The target was the bacterial cold shock-like protein CspLA.

Target sequence: MNKGTVKWFNADKGFGFITGEDGNDVFAHFSAIQGEGFKSLDEGQAVTFDVEEGQRGLQASNIVKD

Starting antibody Fv, numbered sequentially along each chain: VH: QVQLQQSGPRLVRPSQTLSLTCAISGDSVTSQYYWWSWIRQSPSRGLEWLGRTLYAFLQFNDYAVSVKSRITVNPDTSRNQFTLQLNSVTPEDTALYYCARDNMYGSPRYSYLDYWGQGTLVTVSS VL: QSALTQPASVSGSPGQSITISCTGTSSDVDGYVGFSWYQQHPDKAPKVLLYENSKRPSGVSSRFSGSKSGNTASLTISGLQAEDQADYHCSSVIDDDIRVFGGGTKLTVL

Predicted complex (target, then binder):
């Protein structure tokens, strides 16, 4: 389980990037956001997440808003 | 080193479709960190951004309002290239066309065009 | 719809410093936070000089510097050389998805 901060997220397109505590940016799609309600992230929001290897690079999974 | 090599016809008849191709070496059209853009240049309008594509989880596209109804930009993952199609051209579409890599890794608001193709002069004339 | 305004031309002598401005004119858009600058010699494709307002890519001389104040970006070329004679274009992204360019500035080195 990794900690990070949302770098940016485009709500209309449903994707963005999370900066991990290690300084690396990880792709985040809205379908990886856990919990109920509207699946979006806000710039600067603290999150926890897992990192998975996707076809086009590292992707966040199991994203939980703090 | 990233290089962009353009190809396509240089003369197109009015009302036809302008089609251009940009081949990528040193990078992948499927990179989730880069959009792939088309820009054109004419003496009367200077540089004009037309649109871009990103092939990440899904294909995403952004198009300039002035051409939104006529433009399509697509990746071709099998040939590592991307294409421009501009429908229903008129002589006002005569311009020097460029492809470019759009680096937005830091943020969309800070994106910039770090590698450019060599340019293709397209004339739209009877 | 926004536009970026640049002077049509500037000139300077070798060894001088010059500054080219680029001003976003629309207050109705969410943009003008990140400017980039491109140098274009005759019959050549543009080449990026600056990004994120002031950062230089590898291989770009430190004679090129940039800054931003409000909706106005500035490109400064110090120690002007004959090879700096070219067109200079500013660009920014508005609403996270629409790129706009300035009209371009022709720099003449006398």
């Amino acid at each position: 389980m990794n900690k990070g901060t949302v770098k940016w997220f485009n709500a209309d397109k449903g994707f963005g990037f999370i900066t991990g505590e290690d300084g690396n940016d990880v792709f985040a799609h809205f379908s990886a956001i856990q919990g109920e309600g509207f699946k979006s992230l806000d710039e600067g929001q603290a999150v926890t997440f897992d990192v998975e290897e996707g076809q086009r690079g590292l992707q966040a999974s199991n994203i939980v808003k703090d | 080193q990233v290089q962009l090599q353009q190809s396509g016809p240089r003369l197109v008849r009015p009302s036809q479709t302008l089609s251009l191709t940009c081949a990528i070496s040193g990078d992948s059209v499927t990179s989730q960190y880069y959009w792939w853009s088309w820009i054109r240049q004419s003496p009367s309008r200077g540089l004009e951004w037309l649109g871009r594509t990103l092939y990440a989880f899904l294909q995403f596209n952004d198009y300039a309002v002035s051409v939104k109804s006529r433009i399509t930009v697509n990746p071709d993952t099998s040939r590592n290239q991307f294409t421009l199609q501009l429908n229903s051209v008129t002589p006002e579409d005569t311009a020097l066309y460029y492809c470019a890599r759009d680096n937005m890794y830091g943020s969309p608001r800070y994106s910039y065009l770090d590698y450019w193709g060599q340019g293709t002069l397209v004339t739209v004339s009877s | 719809q926004s536009a970026l305004t640049q002077p049509a031309s500037v000139s300077g002598s070798p060894g001088q410093s010059i500054t080219i401005s680029c001003t976003g004119t629309s207050s109705d858009v969410d943009g003008y936070v990140g400017f980039s600058w491109y140098q274009q010699h005759p019959d050549k494709a543009p080449k990026v000089l600056l990004y994120e307002n002031s950062k230089r890519p590898s291989g770009v001389s430190s004679r090129f510097s940039g800054s931003k104040s409000g909706n106005t970006a500035s490109l400064t070329i110090s120690g002007l050389q004959a090879e700096d004679q070219a067109d200079y274009h500013c660009s920014s992204v508005i609403d996270d998805d629409i790129r706009v360019f300035g009209g371009g500035t022709k720099l003449t080195v006398l």

All structures and binding effects were computed rather than measured.

The first candidate carried heavy Q32L/Y105R, and what these substitutions did was boost predicted binding. In CDR-H1, glutamine had rested against target F27, R56 and G57 and hydrogen-bonded to the L58 backbone. Leucine lay against target F27, R56 and Q59, with a backbone-to-backbone hydrogen bond to R56, while heavy Y33 took over the bond to L58. In CDR-H3, arginine traded tyrosine's contact with target D25 for contact with F17 and a backbone hydrogen bond to W8. Leucine plausibly suited its aromatic neighbour, but either change could have been responsible. This became the running best.

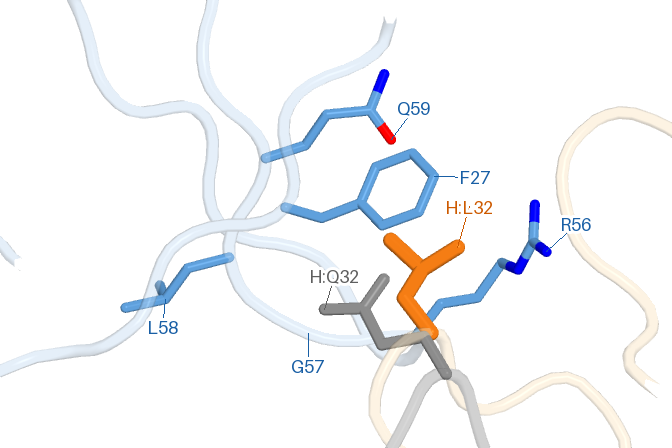
Heavy Q32L beside target F27, R56, L58 and Q59, with the old side chain gray, the new one orange and target residues blue. Each close-up shows one of several predicted models, with close polar atoms joined by dashes; the text follows the consensus of the predictions, so the two can differ.

With heavy R105Y/G106W, predicted affinity decreased relative to the running best. The restored tyrosine returned to target D25 and gave up F17. Tryptophan reached target K7, which glycine had only grazed, and hydrogen-bonded through its backbone to W8. These additions apparently could not offset the loss of arginine, the loss of a flexible glycine, or both.

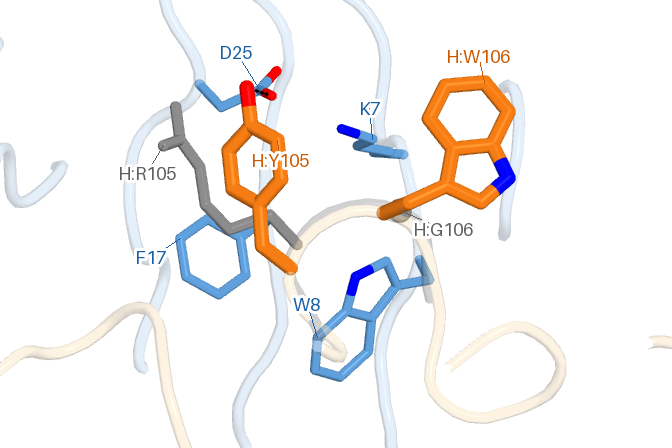
Heavy R105Y/G106W with target K7, W8, F17 and D25.

Heavy T30E/Y33N was a large loss for modelled binding. Glutamate preserved threonine's contacts with target R56. Tyrosine, however, had lain against target F17 and G57 and hydrogen-bonded to the backbones of D25 and L58, whereas the shorter asparagine scarcely reached F17. Removing the ring and its hydroxyl was the likelier cause.

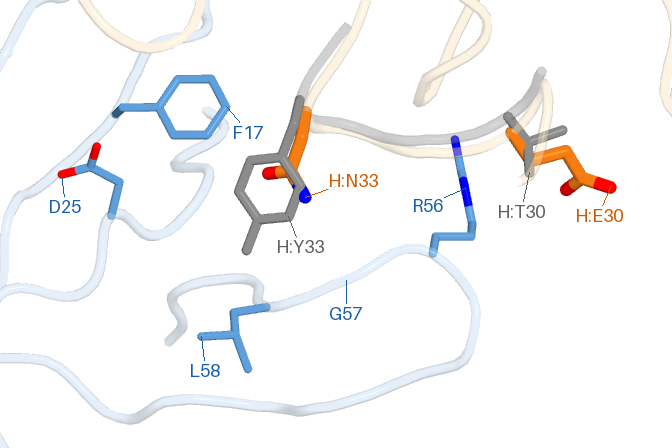
Heavy T30E/Y33N with target F17, D25, R56, G57 and L58.

The effect of heavy Y55F/G106R was to reduce predicted binding. In CDR-H2, tyrosine's backbone hydrogen bond to target R56 gave way to simple packing by phenylalanine. Arginine, like glycine, only brushed target K7 and W8. Elsewhere, heavy F57 exchanged target F15 for Q59, and a new salt bridge between light D97 and target K13 was evidently not enough to compensate.

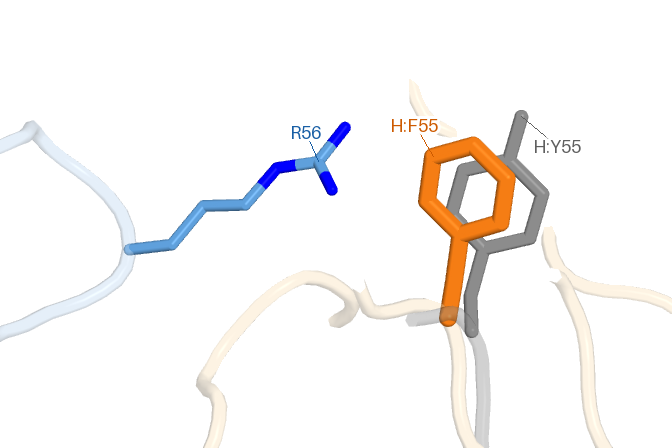
Heavy Y55F beside target R56.

With heavy L32D alone, computed affinity fell far below the running best. The complex could not be modelled reliably, so the new contacts were unknown. Leucine had nestled against target F27, R56 and Q59, and burying a charged carboxylate beside the F27 ring was probably costly, even with an arginine nearby.

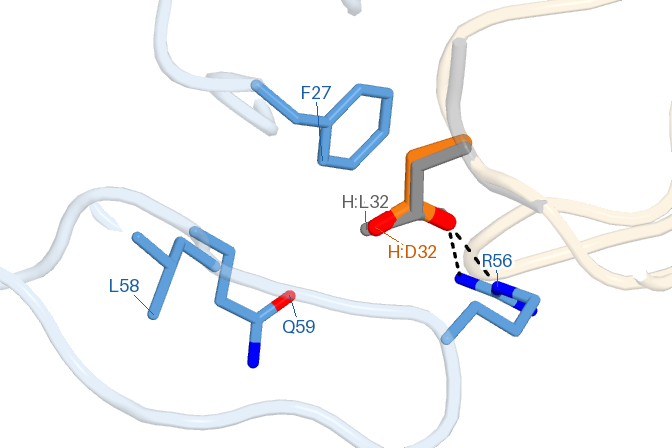
Heavy L32D with target F27, R56, L58 and Q59.

Heavy A56V/F57I was a loss for predicted binding. Valine kept alanine's contact with target F27 and its backbone hydrogen bond to R56. Phenylalanine had spanned target F15, F27 and H29, but isoleucine retained only H29, suggesting that a branched side chain covered this aromatic patch less well. Heavy Y33 also lost its bond to the target D25 backbone.

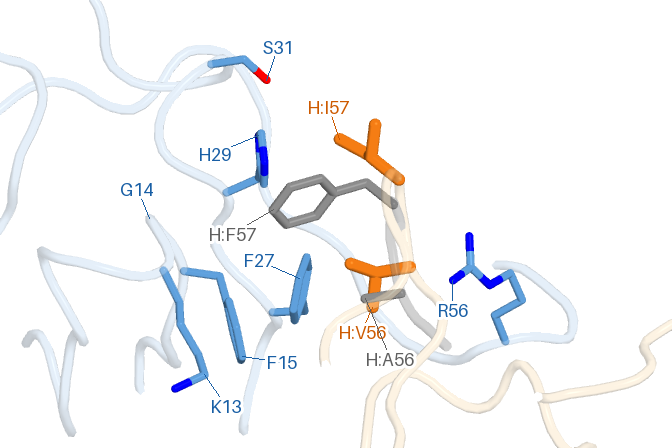
Heavy A56V/F57I with target F15, F27, H29 and R56.

What heavy A56Y/P108F did was sharply reduce expected binding. Tyrosine kept target F27, added packing against H29 and R56 and hydrogen-bonded to Q59, but lacked alanine's backbone bond to R56. Phenylalanine kept proline's contact with target W8 and added K13. Meanwhile, heavy F57 lost target F27. Crowding in CDR-H2 or the removal of proline's rigidity may have outweighed the new contacts.

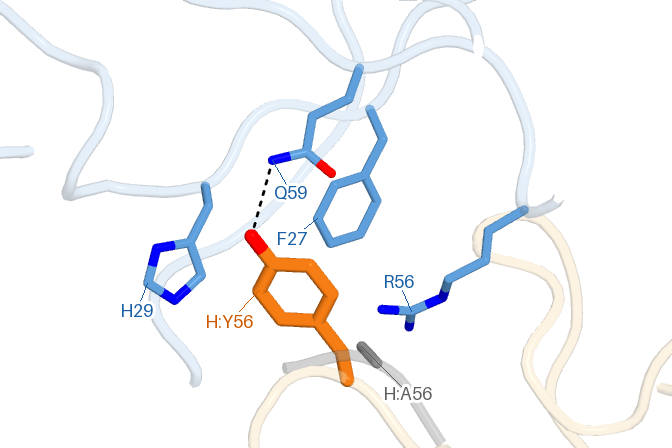
Heavy A56Y with target F27, H29, R56 and Q59.

For heavy L32F/S107Y, predicted affinity roughly matched the running best. Phenylalanine preserved leucine's contacts and added target G57, while tyrosine kept serine's contact with target W8 and added K7. Both rings seemed to fit, but together they offered no clear advantage and were not carried forward.

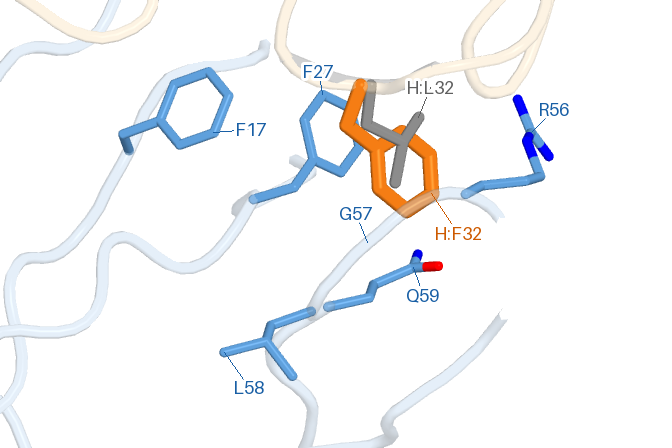
Heavy L32F with target F27, R56, G57 and Q59.

Heavy Y33W/L54S was a large loss for computed binding, and no dependable structure emerged. Tryptophan lacked the hydroxyl with which tyrosine had bonded to the target backbone, and serine removed the nonpolar bulk that leucine had placed against target F15. Weakening both sites at once was a plausible explanation.

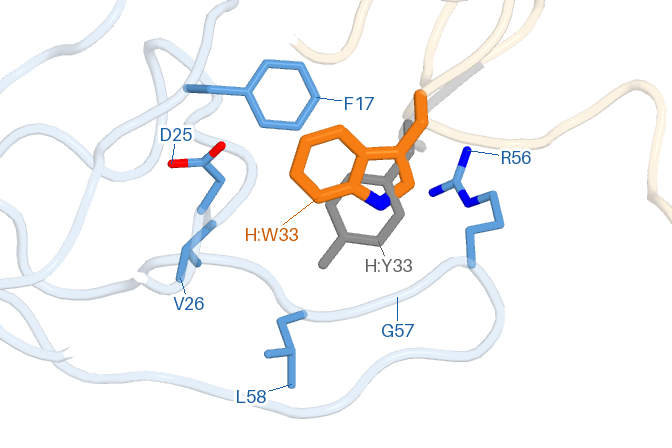
Heavy Y33W with target F17, D25, G57 and L58.

Heavy L32N/F57I acted to reduce predicted binding. Asparagine kept target F27 and the backbone bond to R56, but lost leucine's packing against R56 and Q59. Isoleucine held target F27 and H29 but again missed F15. Heavy T30 and Y55 also lost their backbone bonds to target R56, suggesting a looser hold on that loop.

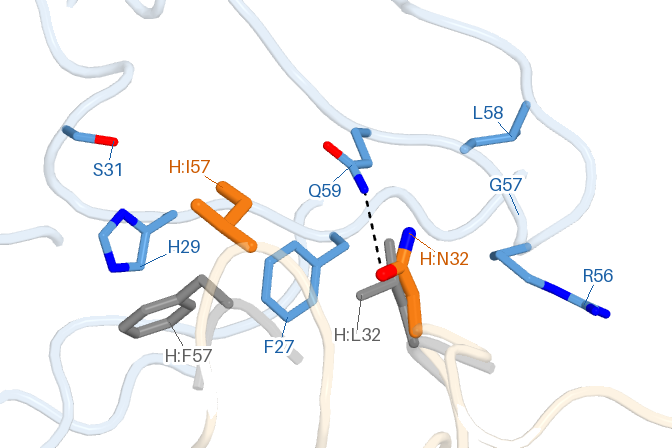
Heavy L32N/F57I with target F27, H29, R56 and Q59.

In the candidate with heavy F57E/G106R, modelled affinity decreased relative to the running best. Glutamate touched target H29 but gave up F15 and F27, and arginine again made little contact with target K7 or W8. Heavy W35 picked up target F15, yet a carboxylate appeared to be a poor replacement for a ring among these aromatic residues.

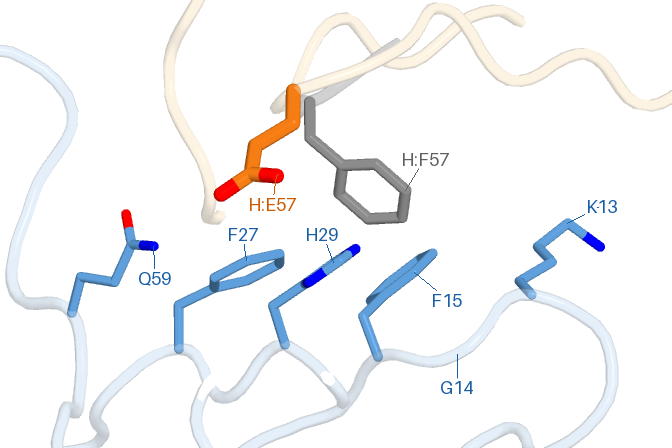
Heavy F57E with target F15, F27 and H29.

Heavy Y33W on its own was a loss for predicted binding. Tryptophan lay against target F17 and D25, but lost G57 and the hydrogen bonds to the D25 and L58 backbones, while heavy F57 slipped off target F15. An aromatic ring alone was apparently insufficient. The drop was smaller than with heavy Y33W/L54S, implying that L54S had added to the damage there.

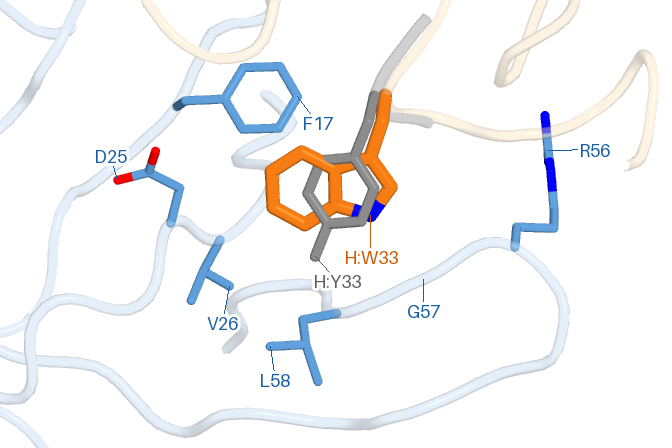
Heavy Y33W near target F17, D25, G57 and L58.

What heavy T30Y/Y33V did was lower computed binding. The new tyrosine reproduced threonine's contacts with target R56. Valine still touched target F17 but lost G57, and its side chain could not hydrogen-bond to the target backbone. Heavy L32 also lost its backbone bond to target R56. Removing heavy Y33 again looked like the main cost.

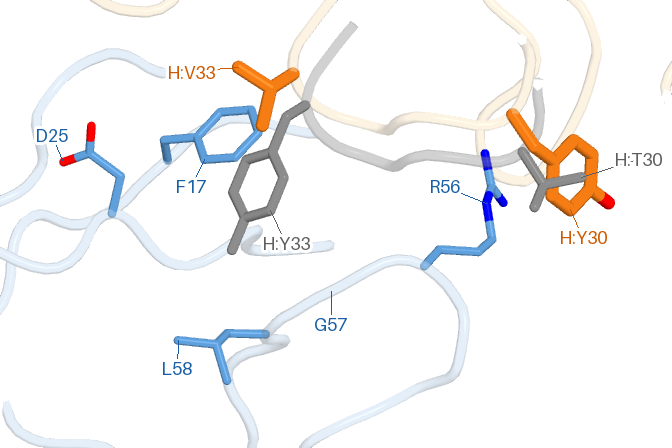
Heavy T30Y/Y33V with target F17, D25, R56, G57 and L58.

With heavy Y55L/N103D, predicted affinity increased relative to the running best. Leucine kept tyrosine's backbone hydrogen bond to target R56, and neither asparagine nor aspartate at heavy 103 touched the target consistently. The contacts therefore did not explain the gain, and neither substitution was tested alone. Both joined heavy Q32L/Y105R in the running best.

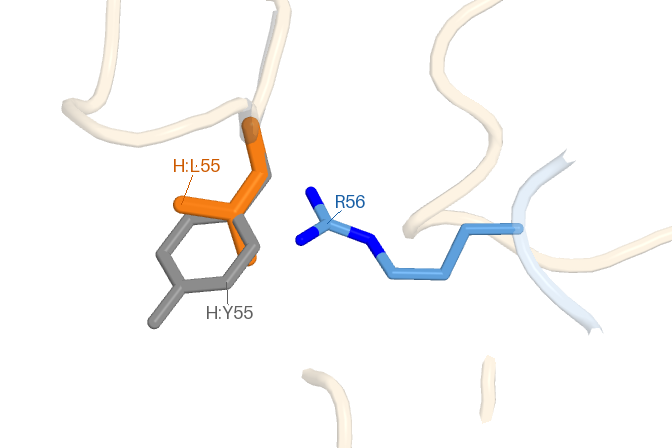
Heavy Y55L beside target R56.

Heavy S107G was a large gain for predicted binding. Serine and glycine both merely grazed target W8, so direct contact did not account for it. Glycine permits backbone angles that other residues disfavor, and it may have let CDR-H3 settle more comfortably against the target. The substitution was kept.

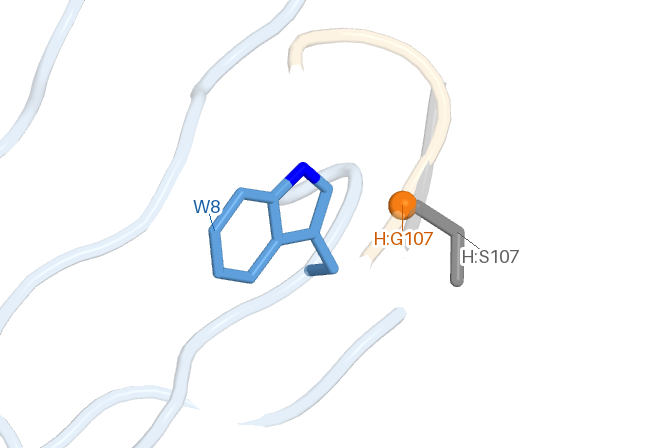
Heavy S107G beside target W8.

The best design overall carried heavy Q32L/Y55L/N103D/Y105R/S107G and was predicted to bind far better than the starting antibody.

Final sequence: VH: QVQLQQSGPRLVRPSQTLSLTCAISGDSVTSLYYWWSWIRQSPSRGLEWLGRTLLAFLQFNDYAVSVKSRITVNPDTSRNQFTLQLNSVTPEDTALYYCARDDMRGGPRYSYLDYWGQGTLVTVSS VL: QSALTQPASVSGSPGQSITISCTGTSSDVDGYVGFSWYQQHPDKAPKVLLYENSKRPSGVSSRFSGSKSGNTASLTISGLQAEDQADYHCSSVIDDDIRVFGGGTKLTVL

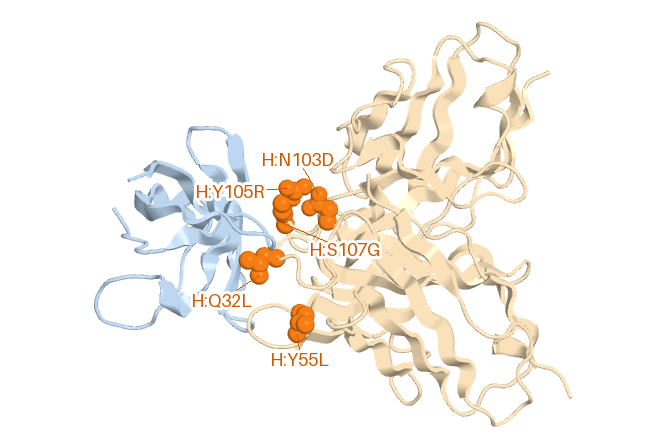
The whole final complex, with the target pale blue, the binder pale orange and side chains that differ from the start as orange spheres.

Taken together, the predictions favored a binder that covered the target's aromatic strand residues W8, F15, F17, F27 and H29 and held target R56 through backbone hydrogen bonds. The heavy chain carried this interface. The preferred side chains were a hydrophobic one at heavy 32 (leucine, with phenylalanine apparently tolerated), tyrosine at heavy 33 for both ring and hydroxyl, leucine at heavy 54 against target F15, and probably a small residue at heavy 56 beside phenylalanine at 57. In CDR-H3, heavy M104, R105 and P108 engaged target W8, and glycine was strongly preferred to serine at heavy 107. Heavy L55 and D103 were favored as a pair. Heavy W35, F60 and the salt-bridging D62 surrounded target K13, although none was varied.

The predictions disfavored aspartate at heavy 32 and tryptophan at heavy 33. Less certainly, because these changes came in pairs, they also argued against small residues at heavy 33, nonaromatic ones at heavy 57, and added bulk at heavy 56, 106 or 108. Larger side chains often added contacts without improving predicted binding, so the modelled interface favored preserving the existing aromatic packing and hydrogen bonds over simply filling more space.